Q: What is the target, and where is the site?

A: It is the HTH TFE/IIEalpha-type domain of transcription factor E from Staphylothermus marinus. The site spans helices, strands and loops. All structures and binding effects here are model predictions, not experimental findings.

Q: The target sequence is: MYGEKAKKVLLHIIRSGGIVAEETLGKDIGMKSNEARKILQQLADEAILRYKTGRVGDKTLHLWILNIDQIE

The starting antibody Fv, numbered sequentially along each chain, is: VH: QVQLQQSGPRLVRPSQTLSLTCAISGDSISKSLHPYSWIRQSPSRGLEWLGRTFPANPEVNYYAVSVKSRITVNPDTSRNQFTLQLNSVTPEDTALYYCARGGGRGGGNIYFEYWGQGTLVTVSS VL: QSALTQPASVSGSPGQSITISCTGTSSDVGFLDAVSWYQQHPDKAPKVLLYDVSKRPSGVSSRFSGSKSGNTASLTISGLQAEDQADYHCSSFTSVNRFVFGGGTKLTVL

What comes of serine in place of heavy-chain Lys31, alanine in place of heavy-chain Pro35 and tyrosine in place of light-chain Phe93?

A: The start has no reliable pose to read contacts from. This candidate is predicted to improve binding and becomes the running best. Light-chain Tyr93 rests against target Ile14, heavy-chain Ser31 grazes target Val56 and Gly57, and the alanine makes no lasting contact. This comparison cannot apportion credit.

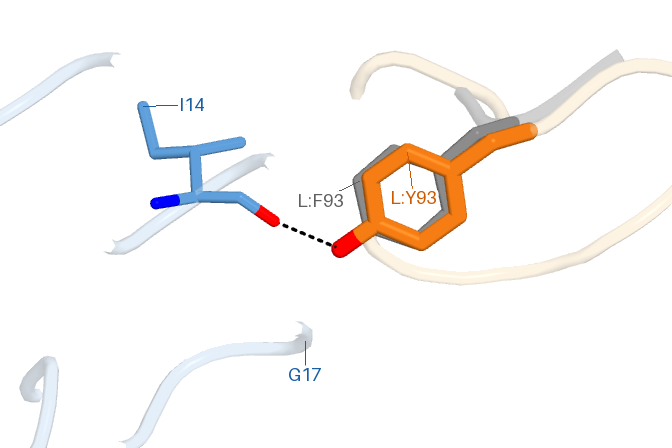
Tyrosine (orange) in place of light-chain Phe93 (gray), with target Ile14 and Gly17 (blue). Here and below, any dashes link polar atoms that lie close in one sampled model; a bond that most other predictions lack is treated as absent in the text.

Q: How about serine in place of heavy-chain Phe54, tryptophan in place of heavy-chain Val60 and serine in place of light-chain Arg98?

A: The phenylalanine contacts target Gly17 and Ile19, the valine target Ile65, and the arginine nothing consistently. The candidate comes out behind in the prediction, with no dependable pose. Lost aromatic packing or crowding by tryptophan could be responsible.

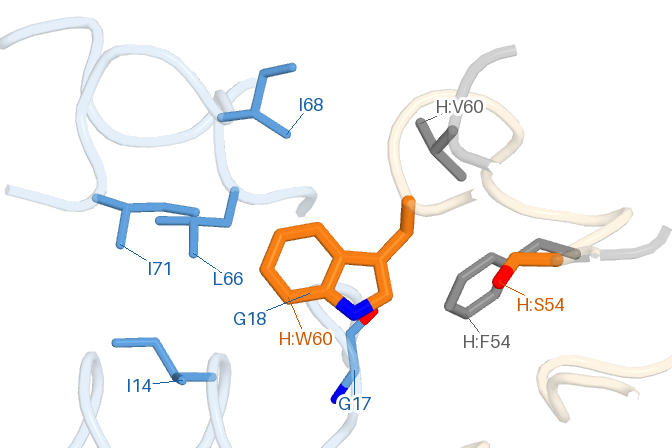
Tryptophan and serine in place of heavy-chain Val60 and Phe54, near target Gly17, Gly18 and Ile68.

Q: And just leucine in place of heavy-chain Val60?

A: Replacing this neighbor of target Ile65 is predicted to impair binding severely. No clear pose remains, suggesting that the spot suits a compact side chain.

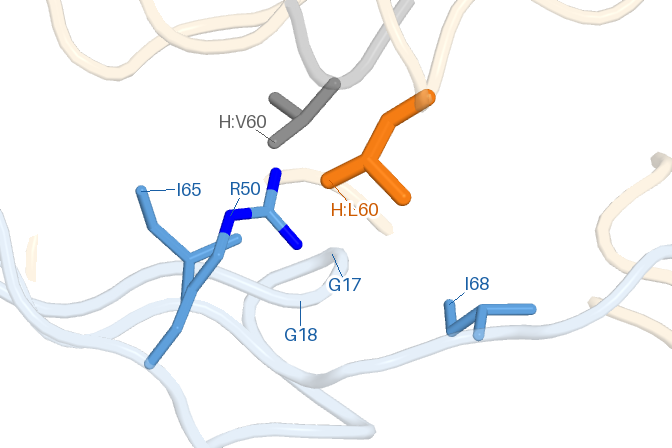
Leucine in place of heavy-chain Val60, near target Arg50 and Ile65.

Q: What about proline in place of heavy-chain Ile110?

A: This CDR-H3 isoleucine lies against target Arg15. The change is predicted to destabilize the complex, and the pose becomes uncertain. Proline may restrict the loop while removing packing surface.

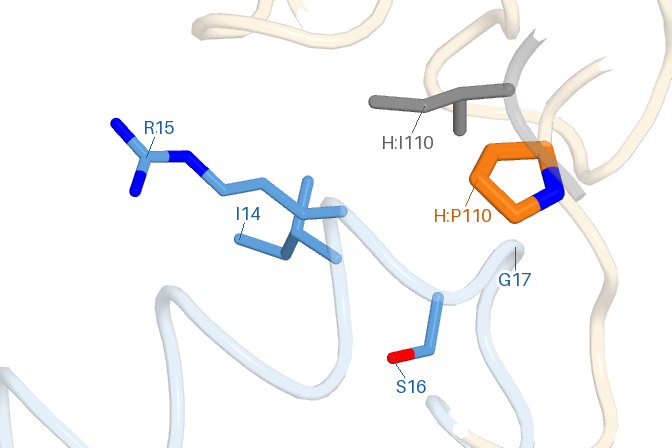
Proline in place of heavy-chain Ile110, near target Arg15.

Q: Methionine in place of light-chain Tyr93?

A: The tyrosine contacts target Ile14. Predicted binding is about the same, so tyrosine stays. Methionine lies against target Ile14 and Arg15, so its flexible nonpolar chain may substitute for the ring.

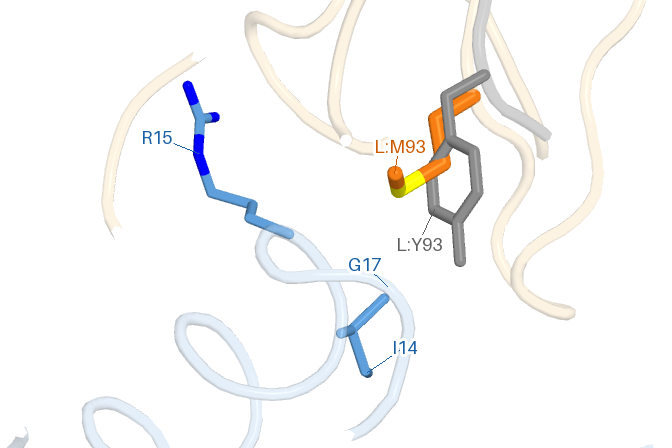
Methionine in place of light-chain Tyr93, near target Ile14 and Arg15.

Q: What of three heavy-chain changes: lysine in place of Ser31, alanine in place of Asn57 and lysine in place of Arg105?

A: The serine grazes target Val56 and Gly57. The asparagine contacts target Ile19 and hydrogen-bonds to target Lys52, while the arginine pairs with target Asp28 near the like-charged Lys27. The prediction is essentially level, and nothing is kept. Heavy-chain Lys31 still grazes, Ala57 loses the hydrogen bond and Lys105 has no stable contact. Relieved repulsion might offset the losses.

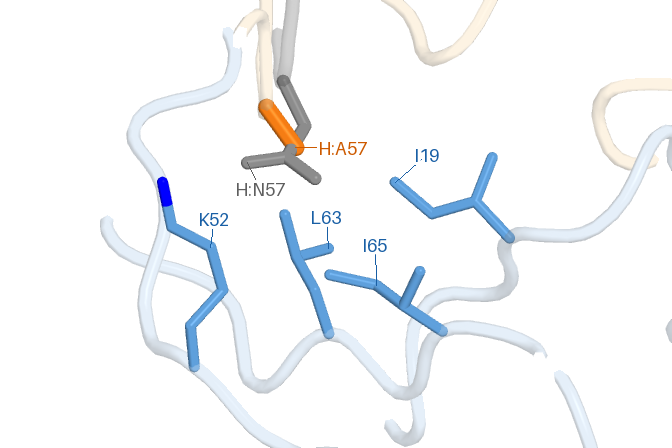
Alanine in place of heavy-chain Asn57, near target Ile19 and Lys52.

Q: Tryptophan in place of heavy-chain Glu59, with glutamine in place of light-chain Asp33?

A: The glutamate forms a salt bridge with target Lys52, and the aspartate's backbone hydrogen-bonds to target Arg15. Predicted binding hardly moves, so neither is adopted. Glutamine keeps the backbone bond, while tryptophan only brushes the lysine. New backbone hydrogen bonds from heavy-chain Asn57 and Pro58 may compensate.

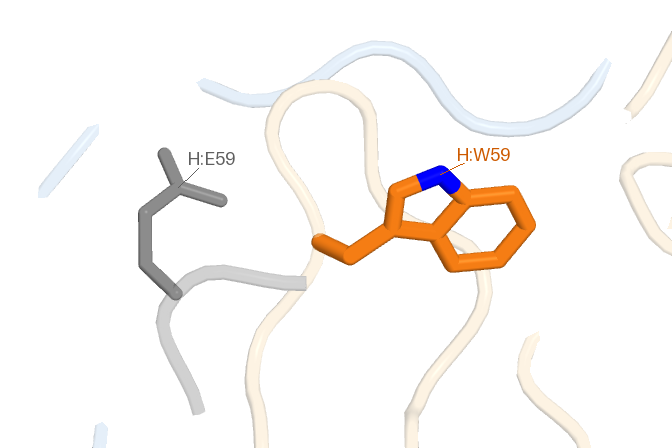
Tryptophan in place of heavy-chain Glu59, with no target residue close enough to draw.

Q: And lysine in place of heavy-chain Ser31 alone?

A: The serine only skims target Val56 and Gly57. This candidate is predicted to bind more weakly and lacks a reliable pose. That favors serine here, though such faint contacts do not explain why.

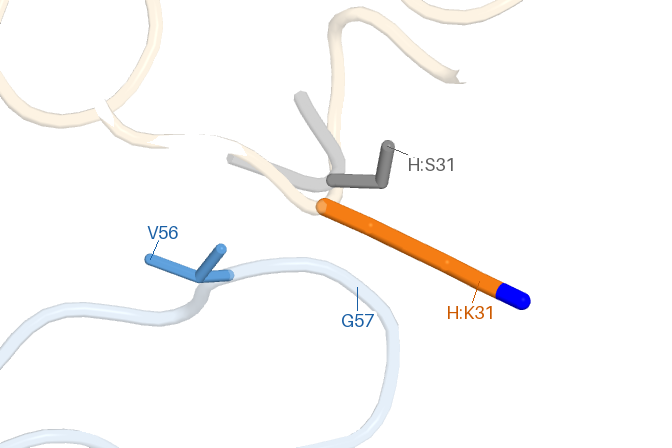
Lysine in place of heavy-chain Ser31, near target Val56 and Gly57.

Q: Glutamine in place of light-chain Asp52?

A: The aspartate forms a salt bridge with target Arg15. The change is predicted to impair binding slightly. Neutral glutamine hardly reaches the arginine, and light-chain Asp33 loses its bond to it, so the charge pairing probably helps modestly.

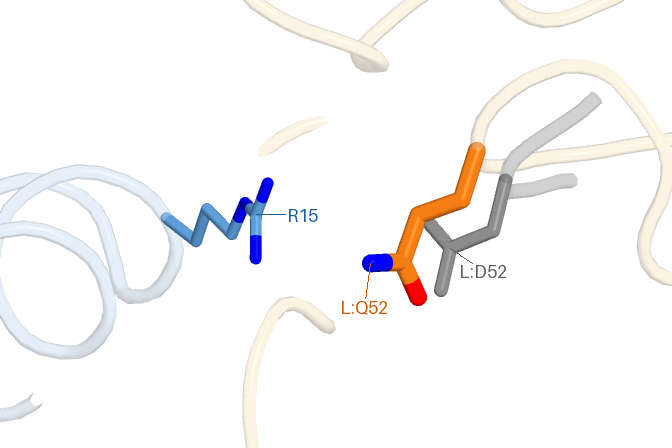
Glutamine in place of light-chain Asp52, near target Arg15.

Q: What about aspartate in place of heavy-chain Asn57 and tyrosine in place of heavy-chain Gly108?

A: The asparagine contacts target Ile19 and Lys52, and the glycine brushes target Arg15. The prediction is roughly a tie, leaving the running best unchanged. Aspartate forms a salt bridge with the lysine and tyrosine hydrogen-bonds to the arginine, but lost packing against target Leu63 and Gly17 may cancel these gains.

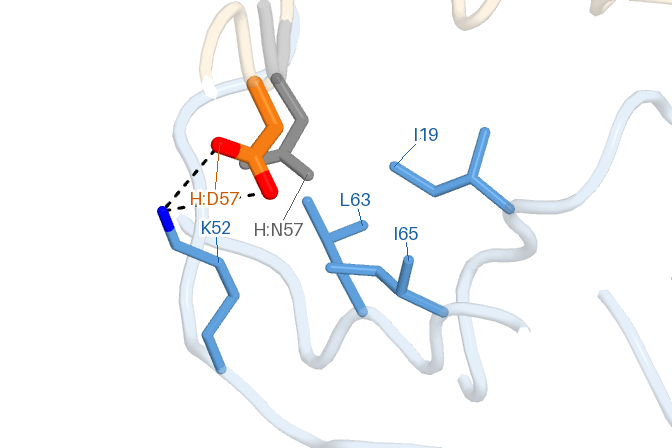
Aspartate in place of heavy-chain Asn57, near target Ile19 and Lys52.

Q: Serine in place of heavy-chain Gly106, with valine in place of light-chain Thr94?

A: The glycine grazes target His12, and the threonine has no lasting contact. This candidate is predicted to bind far more tightly and becomes the running best. Neither new residue touches the target steadily, but the pose shifts. Heavy-chain Pro58 and Tyr62 gain hydrogen bonds to target Lys52 and Gly18 respectively, and heavy-chain Val60 reaches target Ile19. The benefit seems indirect, perhaps through loop shape, and cannot be assigned to either change.

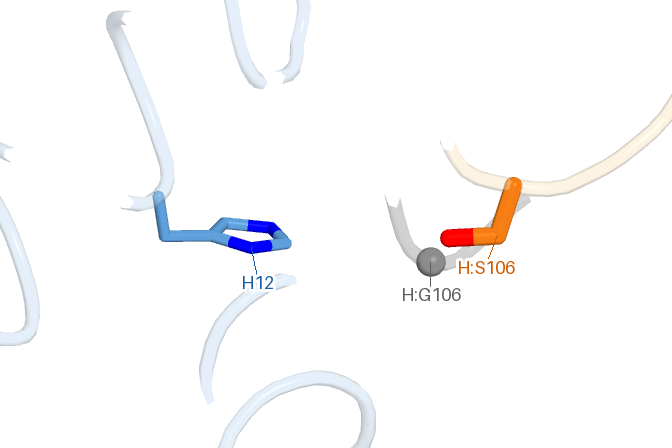
Serine in place of heavy-chain Gly106, near target His12.

Q: How does serine in place of heavy-chain Ile110 fare?

A: The isoleucine still leans on target Arg15. The candidate falls behind in the prediction. Serine keeps that contact and adds a backbone hydrogen bond, but heavy-chain Arg52 loses its hold on target Gly17. A small side chain may support the surrounding interface less well.

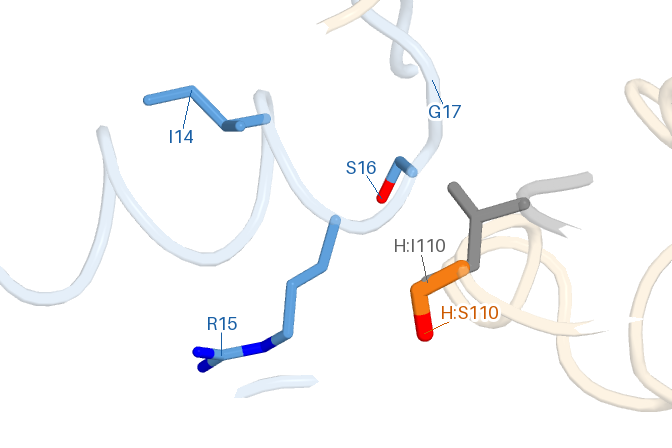
Serine in place of heavy-chain Ile110, near target Arg15 and Gly17.

Q: Glutamate in place of heavy-chain Asn57, plus histidine in place of light-chain Tyr93?

A: The asparagine now hydrogen-bonds to the target backbone at Arg55, and the tyrosine at Ile14. Together the changes are predicted to destabilize the complex. Glutamate pairs with target Lys52, and histidine bonds to the backbone of target Arg15. The pose shifts, however, and losing the hydrogen bonds from heavy-chain Pro58 and Tyr62 may outweigh both gains.

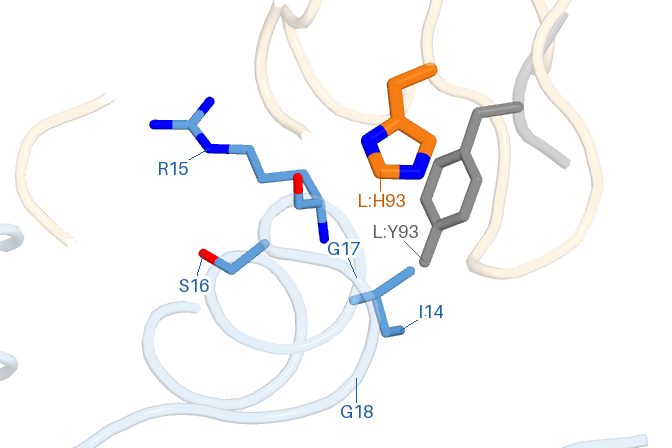
Histidine in place of light-chain Tyr93, near target Ile14 and Arg15.

Q: Isoleucine in place of heavy-chain Leu33?

A: The leucine sits against target Ile19 and Val56. Predicted binding is little altered, and leucine stays. Isoleucine merely skims target Val56 and Leu61, though a salt bridge from heavy-chain Glu59 to target Lys52 may make up the difference.

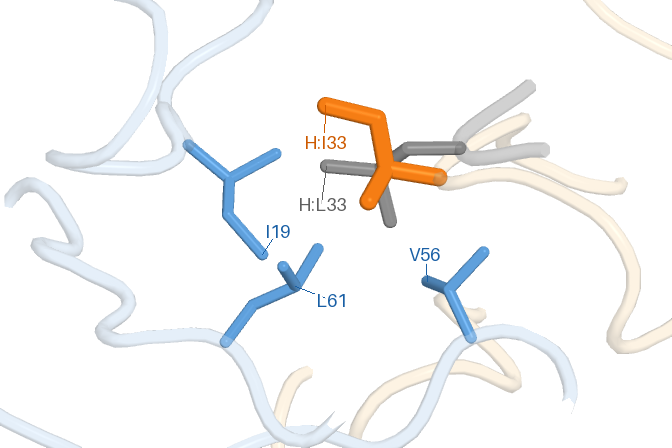
Isoleucine in place of heavy-chain Leu33, near target Ile19, Val56 and Leu61.

Q: What about lysine in place of heavy-chain Ser31 with phenylalanine in place of heavy-chain Asn57?

A: The serine brushes target Val56 and Gly57, and the asparagine shares a backbone hydrogen bond with target Arg55. The candidate is predicted to bind far more weakly. Lysine meets target Gly57 and phenylalanine meets target Lys52, Leu63 and Ile65. Lost packing elsewhere, at target Ile19 and Gly17, may contribute, but this pair alone cannot single out either change.

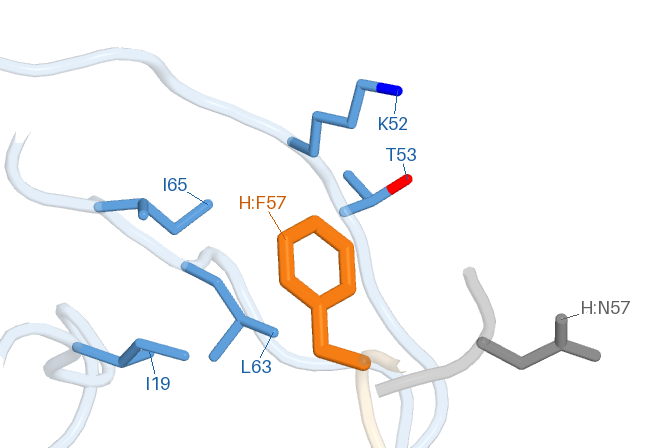
Phenylalanine in place of heavy-chain Asn57, near target Lys52, Leu63 and Ile65.

Q: Tyrosine in place of heavy-chain Arg52?

A: The arginine lies against target Gly17 and hydrogen-bonds to its backbone. The change is predicted to destabilize the complex greatly, leaving no trustworthy pose. A rigid ring probably cannot reproduce arginine's reach to that backbone.

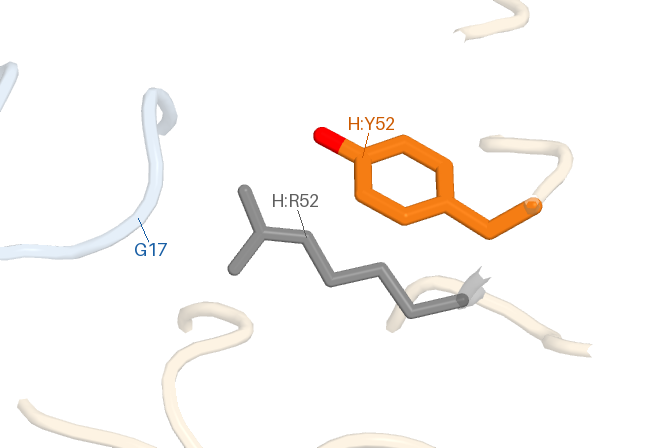
Tyrosine in place of heavy-chain Arg52, near target Gly17.

Q: Histidine in place of heavy-chain Ile110?

A: The isoleucine contacts target Arg15. The candidate draws about level in the prediction and is not kept. Histidine hydrogen-bonds to that arginine's backbone, and may supply bulk that serine and proline lack.

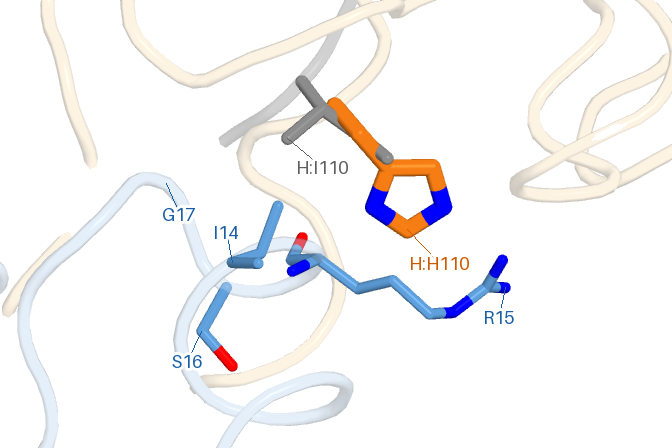
Histidine in place of heavy-chain Ile110, near target Arg15.

Q: And phenylalanine in place of heavy-chain Asn57 alone?

A: The asparagine has its backbone bond to target Arg55. The change is predicted to improve binding slightly and is carried forward. The ring nestles among target Ile19, Arg50, Tyr51, Lys52, Leu63 and Ile65, probably burying enough nonpolar surface to repay the lost hydrogen bonds. The earlier pair's large setback therefore points to heavy-chain Lys31, at least in that combination.

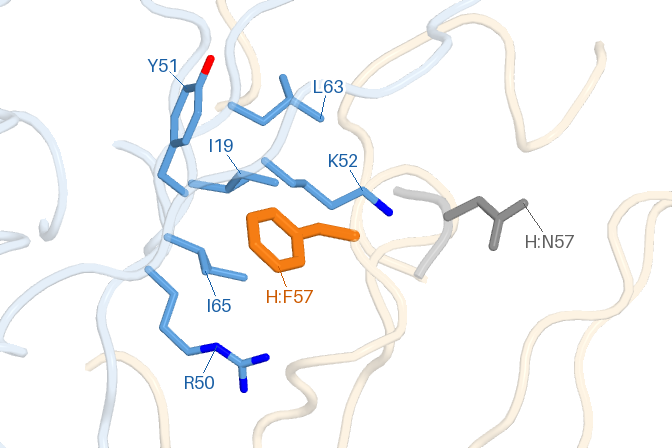
Phenylalanine in place of heavy-chain Asn57, near target Ile19, Tyr51 and Ile65.

Q: Which design is best overall?

A: That last candidate, which comes out far ahead of the start in the prediction. It carries heavy-chain Ser31, Ala35, Phe57 and Ser106, with light-chain Tyr93 and Val94.

Its sequence is: VH: QVQLQQSGPRLVRPSQTLSLTCAISGDSISSSLHAYSWIRQSPSRGLEWLGRTFPAFPEVNYYAVSVKSRITVNPDTSRNQFTLQLNSVTPEDTALYYCARGGGRSGGNIYFEYWGQGTLVTVSS VL: QSALTQPASVSGSPGQSITISCTGTSSDVGFLDAVSWYQQHPDKAPKVLLYDVSKRPSGVSSRFSGSKSGNTASLTISGLQAEDQADYHCSSYVSVNRFVFGGGTKLTVL

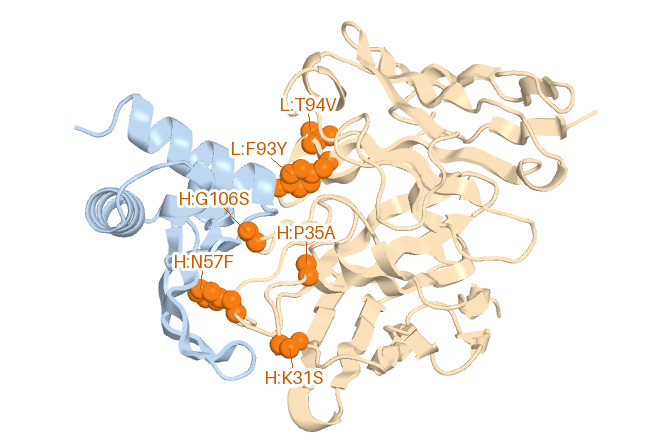
The final complex, with the target pale blue, the binder pale orange and changed side chains as orange spheres.

Q: What does this target want from a binder?

A: The predictions favor nonpolar cover for the target's strands around Ile19, Leu63 and Ile65, supplied by heavy-chain Leu33, Phe54, Phe57 and a compact Val60. They also favor hydrogen bonds to the target backbone, from heavy-chain Arg52 to target Gly17, heavy-chain Tyr62 to target Gly18 and Leu66, and light-chain Tyr93 to target Ile14. Target Arg15 appears to suit a sizable residue at heavy-chain 110 and, modestly, an acidic one at light-chain 52. Heavy-chain Ser106, which finally bonds to target Asp28, is favored together with light-chain Val94.

On the heavy chain, the predictions argue against lysine at 31, tyrosine at 52, leucine at 60, and proline or serine at 110.